The binder covered a patch of β-strands and adjoining loops on a DUF386 domain-containing protein from a Planctomycetota bacterium. This surface combined aromatic and aliphatic side chains with charged groups of both signs. All structures and binding changes described here were computed, and none was measured in the laboratory.

Target sequence: MIVDRVENGRLYEPMHKQFQKAFAVLRDPAIAQKPDGRYSVDGDDLYYIVQHYTTKPIDQGRFESHRKYIDIQALIAGQETLAWSPIQGLEVVEPYDEAKDIMFYRVGTIQAQARLEPGLFCLLYPNDAHLPSCQVACPAAVHKVVFKIRV

Starting design, a 68-residue minibinder and the first lead: REFDEEKLRRLAAKGGVSPRIADKYVELMAREYERSRDMAKVEAAVNDYFRGYMSDPELADFIVELRQ

Co-folded model of the target and the binder:
């Protein structure tokens, strides 16, 4: 898991051929005007999802992971906690679904938490089990973008 | 455009949510809509309640279909 400021995104761009495009889209103010939905940047190799939701207590969620895609998650508005652990040693509660690119785990040991807010991003690889959308202090509205980058 | 419980249940089933769980959350969405009359809050509730059952791409598609 990598958490940093969007303005530092250049440091991570050498790590994947699509990261420069992902950070360029994230920095463009036009992203704040996109309605909820899915948007292609480079076919299925790079797309993003725009979401609005209300944060929930951490004990109401499950860890998830993805095998085919890397996530870059960033908030346009609001704040949330993202819980993290490596996938090794987690109790699987739903096996990997090839069509959905998702696997679910029981929340066990939380190895780290990140407080996300506008100007930050969270980069999550297939080994990064995560539970996003958790409240910080109380339920709050969030406007978020999730980039999906093919491994 | 308007709140449609049957459509919400159908889309939840398409995403693999059991009828028992869908009924619980669709009732909560109905109460939210009755209070606010705001479909944007219903869409946010879809993301809130079904995140643990659907992937982010599936939730995005759910929202687009719900608007149709």
């Amino acid at each position: 898991m990598i958490v940093d400021r969007v303005e530092n995104g250049r440091l991570y761009e050498p790590m994947h051929k699509q990261f420069q495009k992902a950070f360029a889209v994230l920095r463009d103010p036009a992203i704040a005007q996109k309605p909820d939905g899915r948007y292609s940047v480079d076919g299925d190799d790079l797309y993003y999802i725009v979401q609005h939701y209300t944060t929930k207590p951490i004990d109401q969620g499950r860890f998830e992971s993805h095998r085919k895609y890397i996530d870059i998650q960033a908030l346009i508005a609001g704040q949330e906690t993202l819980a993290w652990s490596p996938i090794q040693g987690l109790e699987v509660v739903e096996p990997y679904d090839e069509a959905k690119d998702i696997m679910f785990y029981r929340v066990g040991t939380i190895q780290a938490q990140a407080r996300l807010e506008p100007g930050l991003f969270c980069l999550l690889y297939p080994n990064d089990a995560h539970l996003p959308s958790c409240q910080v202090a109380c339920p709050a509205a969030v406007h978020k973008v999730v980039f999906k980058i093919r491994v | 455009r308007e709140f449609d419980e049957e459509k919400l249940r159908r889309l939840a089933a398409k995403g693999g949510v059991s009828p028992r769980i869908a009924d619980k959350y669709v009732e909560l969405m109905a109460r939210e809509y009755e209070r606010s009359r705001d479909m944007a809050k219903v869409e946010a509730a879809v993301n809130d309640y079904f995140r643990g059952y659907m992937s982010d791409p599936e939730l995005a598609d759910f929202i687009v279909e719900l608007r149709q």

## Candidate 1: D61E and R67K

Predicted affinity following D61E and R67K fell sharply relative to the starting design. In binder helix 4, Asp61 had formed a salt bridge with target Arg38, and Arg67 had hydrogen-bonded to the backbone of target Asp36. Both mutations preserved charge, yet no reliable pose emerged, suggesting that side-chain geometry mattered at one or both positions.

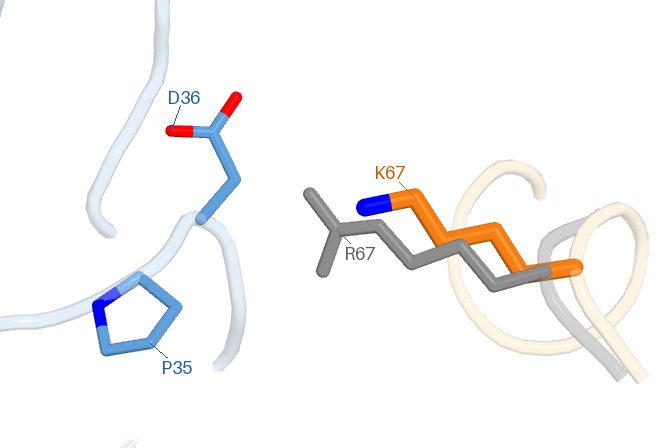
R67K beside target Pro35 and Asp36, with the old side chain in gray, the new one in orange and target residues in blue. The close-ups each come from a single predicted structure, whose polar contacts are dashed; the discussion ignores those that don't recur across predictions.

## Candidate 2: D48S

Binding was modelled for D48S, which helped greatly. Asp48, in binder helix 3, had rested against target Tyr53, Thr54 and Lys56 and hydrogen-bonded to the Thr54 backbone. Serine gave up the packing but kept that bond, and its own backbone bonded to target Lys56. Binder Glu43 also no longer lay near the like-charged target Asp36. A smaller, neutral polar group may have let the helix settle more favorably. This candidate became the current lead.

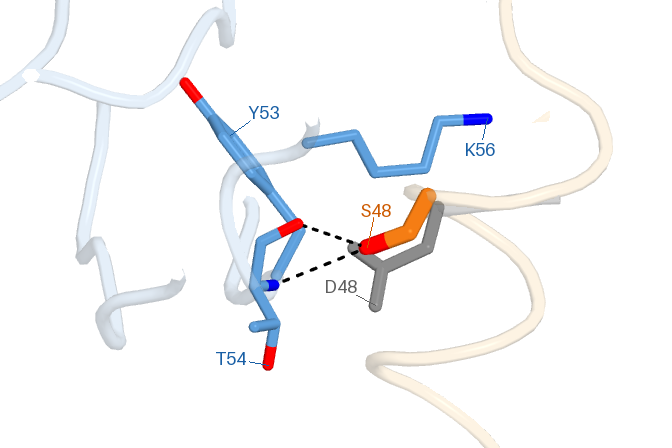
D48S with target Tyr53, Thr54 and Lys56.

## Candidate 3: P57L and D61R

Against the target, the form with P57L and D61R was predicted to perform far worse than the current lead. Pro57, in binder helix 4, had nestled against target Tyr47, Ile49 and Lys148, with a backbone hydrogen bond to Arg38. Leucine only packed against Arg38. Binder Arg61 found no stable partner, having replaced the acid that paired with target Arg38 with a positive charge. Either mutation could have caused the decline.

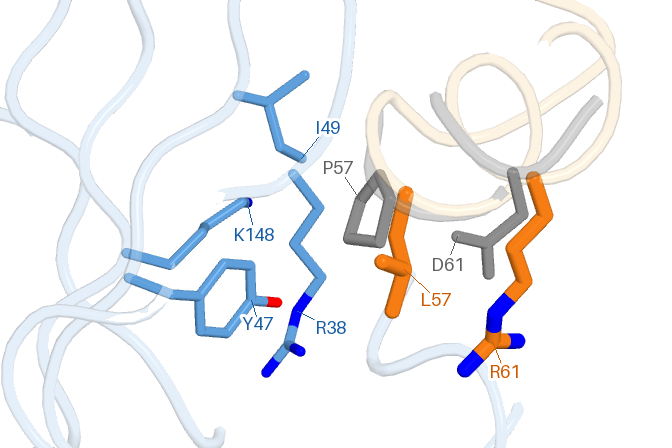
P57L and D61R with target Arg38, Tyr47, Ile49 and Lys148.

## Candidate 4: S48L

Carrying S48L, the binder was expected to attach much less firmly than the current lead. The hydrogen bonds from binder Ser48 to target Thr54 and Lys56 gave way to an uncertain pose. Leucine is bulkier than serine or aspartate and has no polar side-chain group, which probably suited the exposed target backbone poorly.

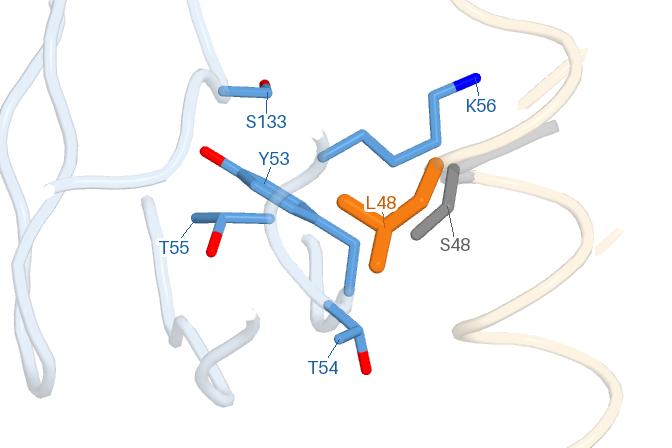
S48L, overlaid on the earlier pose, near target Tyr53, Thr54 and Lys56.

## Candidate 5: A44V and R51Q

The variant with A44V and R51Q showed improved predicted binding over the current lead. In binder helix 3, Val44 extended alanine's contact with target Tyr53 to include His52. In the following loop, binder Arg51 had hydrogen-bonded to target Gln51 and Ser133 but lay near the positive target Lys144. Glutamine removed that like-charge pairing, kept the Ser133 bond, lay against target Tyr53 and bonded through its backbone to target Lys56. Binder Asn47 meanwhile traded packing on target Tyr53 for a hydrogen bond to Asp36.

Fuller packing and relief of repulsion were both plausible contributors, but neither mutation was tested alone. Both joined D48S in the current lead.

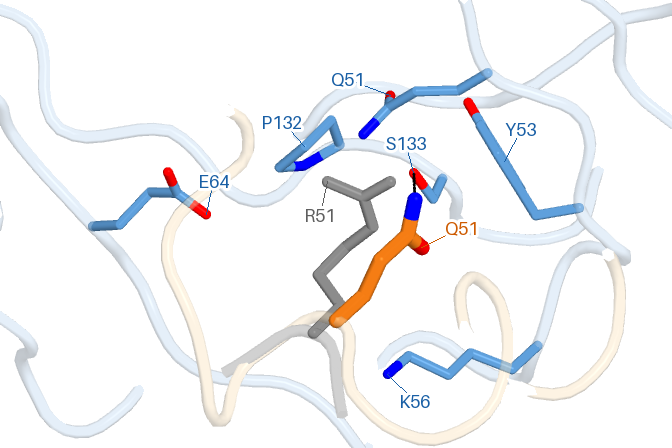
R51Q with target Gln51, Tyr53, Lys56 and Ser133.

## Candidate 6: Q51N

Computed affinity following Q51N dropped steeply from that of the current lead, and the binder could not be placed with confidence. Asparagine retains the amide of binder Gln51 but is one methylene shorter, so it may have been unable to lie along target Tyr53 and still reach Ser133.

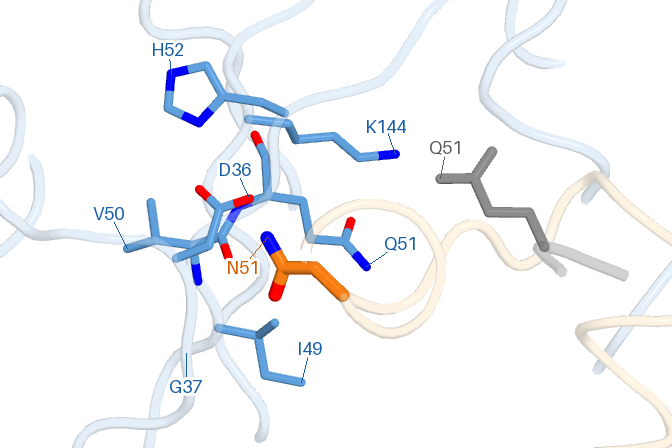
Q51N, overlaid on the earlier pose, with target Asp36, Gln51, His52 and Lys144.

## Candidate 7: Q51I and D61G

Binding was modelled for Q51I with D61G, which hurt it severely relative to the current lead. Binder Ile51 kept none of glutamine's contacts with target Tyr53, Lys56 and Ser133, and binder Gly61 could not form the salt bridge to target Arg38. The pose shifted, and the bond from binder Asn47 to target Asp36 was lost. Both mutations removed polar interactions, so their effects could not be separated.

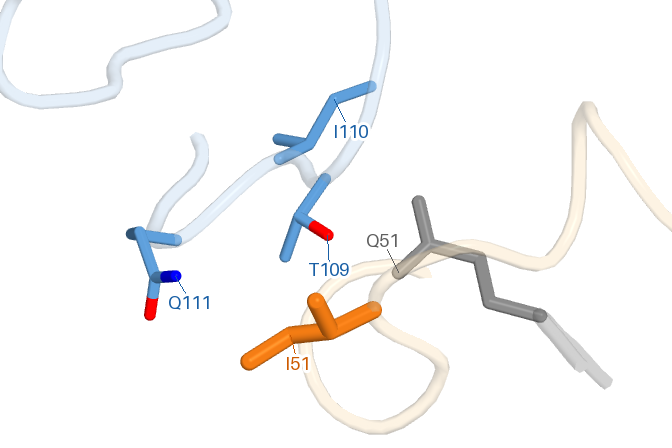
Q51I, with the old binder overlaid on the new pose, near target Thr109, Ile110 and Gln111.

## Candidate 8: G15A and P57M

The form with G15A and P57M was predicted to perform worse against the target than the current lead. In binder helix 1, Ala15 preserved glycine's backbone hydrogen bond to target Lys100. Binder Met57, however, only grazed target Arg38, Tyr47 and Ile49, replacing proline's close fit, and binder Ala60 lost contact with target Ile49. This pointed to the loss of the compact proline ring, although a cost from G15A was not excluded.

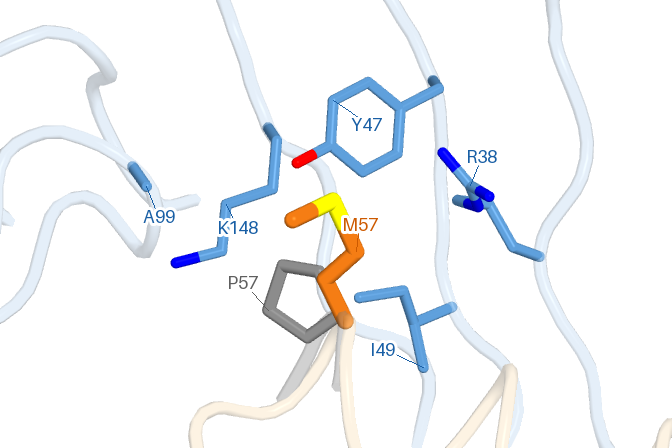
P57M with target Arg38, Tyr47, Ile49 and Lys148.

## Candidate 9: V44F

Carrying V44F, the binder was expected to hold the target less firmly than the current lead. Binder Phe44 kept valine's contacts with target His52 and Tyr53 and also reached Thr54 and Ala141, but binder Ser55 lost its packing against target Ile102. The larger ring may have won local contact at the expense of fit elsewhere.

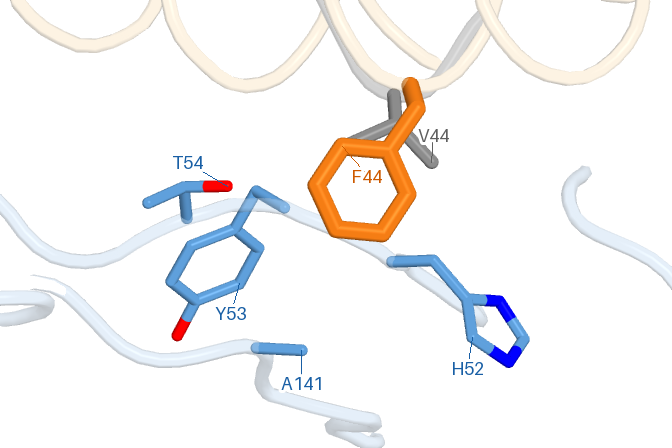
V44F with target His52, Tyr53, Thr54 and Ala141.

## Candidate 10: D56E and R67V

The variant with D56E and R67V showed greatly reduced predicted binding compared with the current lead. In binder helix 4, Asp56 had hydrogen-bonded to target Gln51 while lying near the acidic Glu64 and Asp71. Glutamate lost that bond and stayed near both acids, though it gained a salt bridge to target Lys148 and packing against Ile49 and Val146. Binder Val67 lost arginine's bond to the target Asp36 backbone, and binder Gln51, Ser55 and Pro57 also lost contacts. The new salt bridge apparently could not offset these losses.

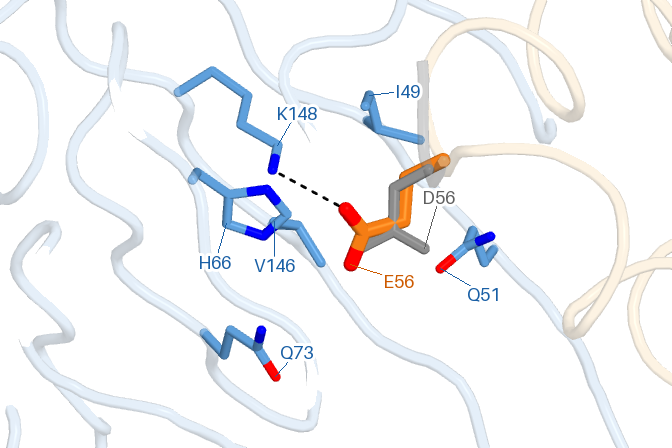
D56E with target Ile49, Gln51, Val146 and Lys148.

## Candidate 11: Q51H

Predicted affinity following Q51H decreased greatly against the current lead, with no dependable pose. Histidine can form hydrogen bonds, but its rigid ring perhaps could not follow the path of binder Gln51 past target Tyr53 to Ser133. Only the longer, flexible glutamine and arginine had maintained the Ser133 bond.

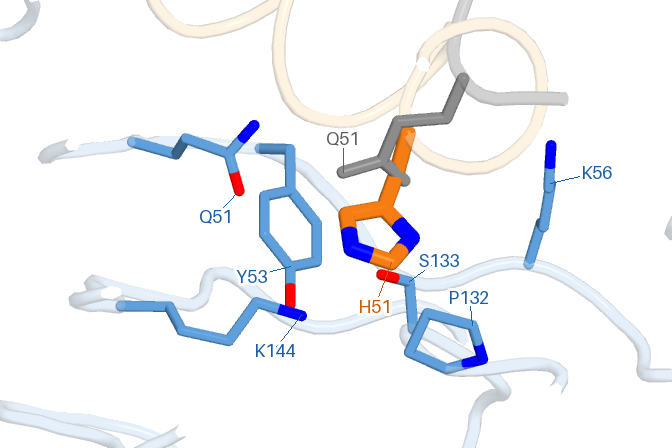
Q51H, overlaid on the earlier pose, with target Tyr53, Lys56 and Ser133.

## Candidate 12: E58R

Binding was modelled for E58R, which weakened it greatly relative to the current lead. Glu58, in binder helix 4, had lain against target Lys100 and formed a salt bridge with it. With arginine the placement became uncertain, probably because charge reversal turned an attraction into a repulsion.

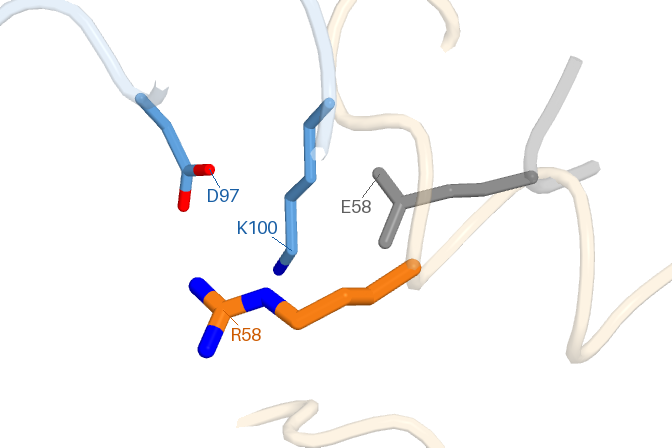
E58R, overlaid on the earlier pose, beside target Asp97 and Lys100.

## Candidate 13: I63V

The I63V form was predicted to perform on a par with the current lead. Both side chains only brushed target Asp36 from binder helix 4, which likely explained the tolerance for one less carbon. Packing of binder Ser55 on target Ile102 and of binder Ala60 on target Arg38 lapsed without evident cost. The mutation was not carried forward.

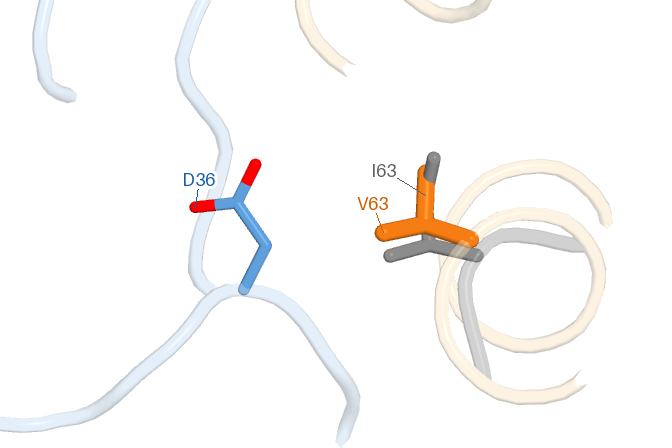
I63V beside target Asp36.

## Candidate 14: M54R

Carrying M54R, the binder was expected to attach far less firmly than the current lead, and no convincing pose was found. Met54, in the loop before binder helix 4, had made only glancing contact with target Ile102 and Phe104, too little to explain so large a loss. A charge may have been unwelcome beside these hydrophobic residues, or methionine may have supported the binder's own loop.

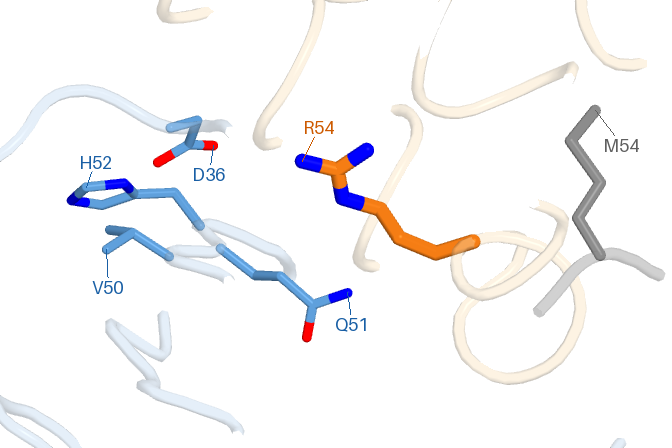
M54R, overlaid on the earlier pose, with target Asp36, Val50, Gln51 and His52.

## Candidate 15: L59Y

The L59Y variant showed much weaker predicted binding than the current lead. Leu59, in binder helix 4, had scarcely reached target Gln51. Tyrosine packed against target Gln51 and Asp36 and hydrogen-bonded to the latter. However, binder Asn47 lost its own bond to target Asp36, and binder Gln51 lost its backbone bond to target Lys56. The bulky ring seemed to displace existing interactions.

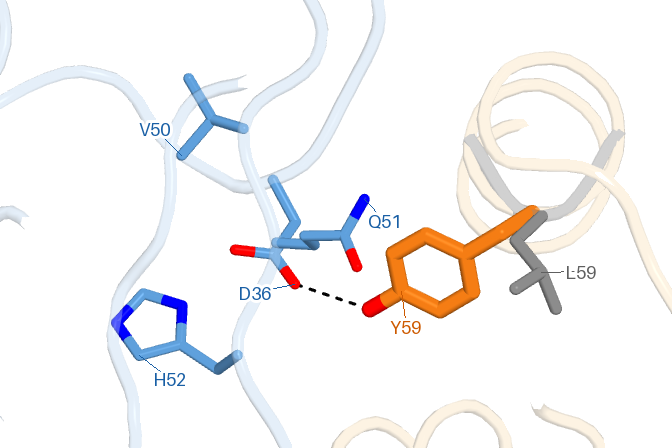
L59Y with target Asp36, Val50, Gln51 and His52.

## Candidate 16: A60Y

Computed affinity following A60Y fell far below that of the current lead, leaving the pose unresolved. Ala60, in binder helix 4, had fitted against target Gly37, Arg38 and Ile49. A site within reach of a methyl group probably left no room for a tyrosine ring.

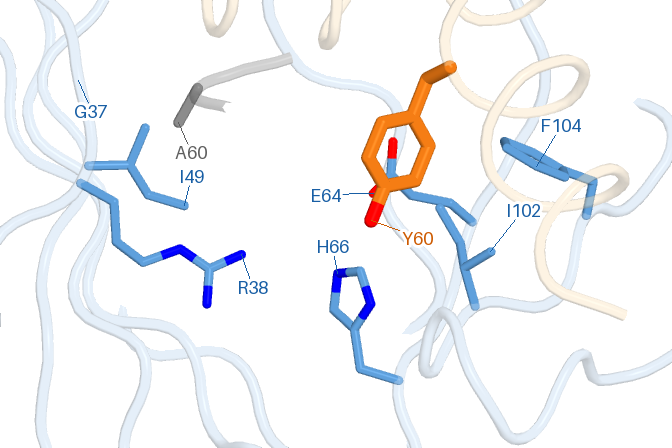
A60Y, overlaid on the earlier pose, with target Gly37, Arg38 and Ile49.

## Candidate 17: N47D and S48G

Binding was modelled for N47D with S48G, which hurt it greatly relative to the current lead and yielded no trustworthy pose. Binder Asn47 had hydrogen-bonded to target Asp36 and the His52 backbone, and binder Ser48 to the target Thr54 backbone. Aspartate would lack the amide donor and bring a negative charge toward target Asp36, while glycine would remove a hydroxyl and could loosen helix 3. Either could have been responsible.

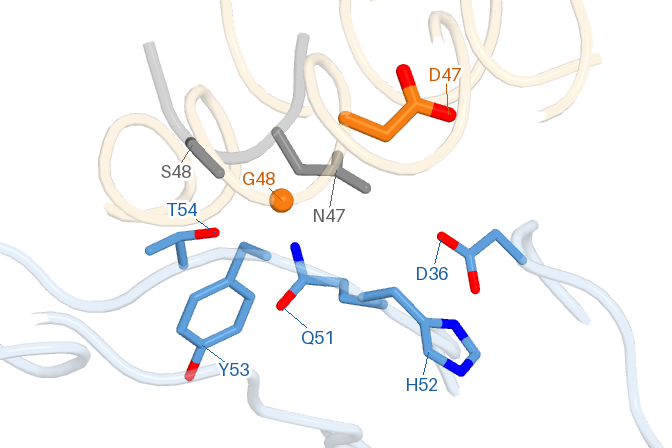
N47D and S48G, overlaid on the earlier pose, with target Asp36, His52 and Thr54.

## Final design and target preferences

The best design was candidate 5, carrying A44V, D48S and R51Q. Its interface was modelled with confidence, and its predicted binding was far better than that of the starting design.

Final sequence: REFDEEKLRRLAAKGGVSPRIADKYVELMAREYERSRDMAKVEVAVNSYFQGYMSDPELADFIVELRQ

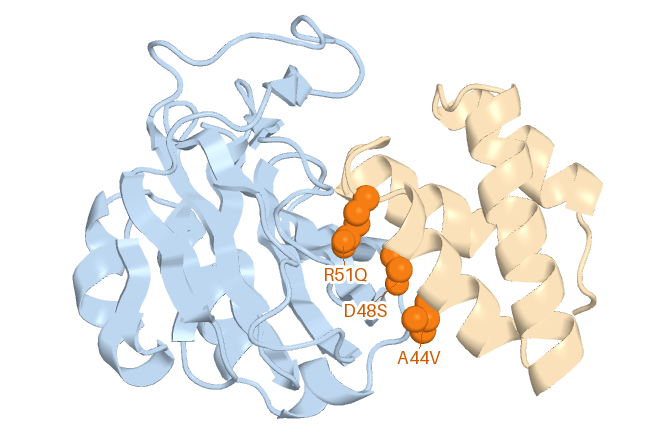
The final complex, with the target in pale blue, the binder in pale orange and side chains that differ from the start as orange spheres.

Along target His52 to Thr54, the predictions favored a modest hydrophobic residue at binder position 44 and a small, neutral hydrogen-bonding residue at 48, where serine gave the clearest single gain. They favored glutamine at binder position 51, reaching target Tyr53 and Ser133, over shorter or more rigid polar groups. Binder Asn47 linked target Asp36 and His52 in the best model.

In binder helix 4, the predictions favored compact residues, Pro57 and Ala60, against target Ile49 and its neighbors, and an acid at 58 facing target Lys100. Binder Asp56, Asp61 and Arg67 supplied polar contacts to target Gln51, Arg38 and Asp36, respectively. These appeared worth keeping, although they, like Asn47 and Pro57, were changed only in paired mutations.

The predictions disfavored bulkier side chains at binder positions 48, 59 and 60, phenylalanine at 44, and arginine at 54 or 58. Added contacts did not by themselves improve predicted binding, and the preferred design combined close-fitting side chains with complementary charges and hydrogen bonds to the target backbone.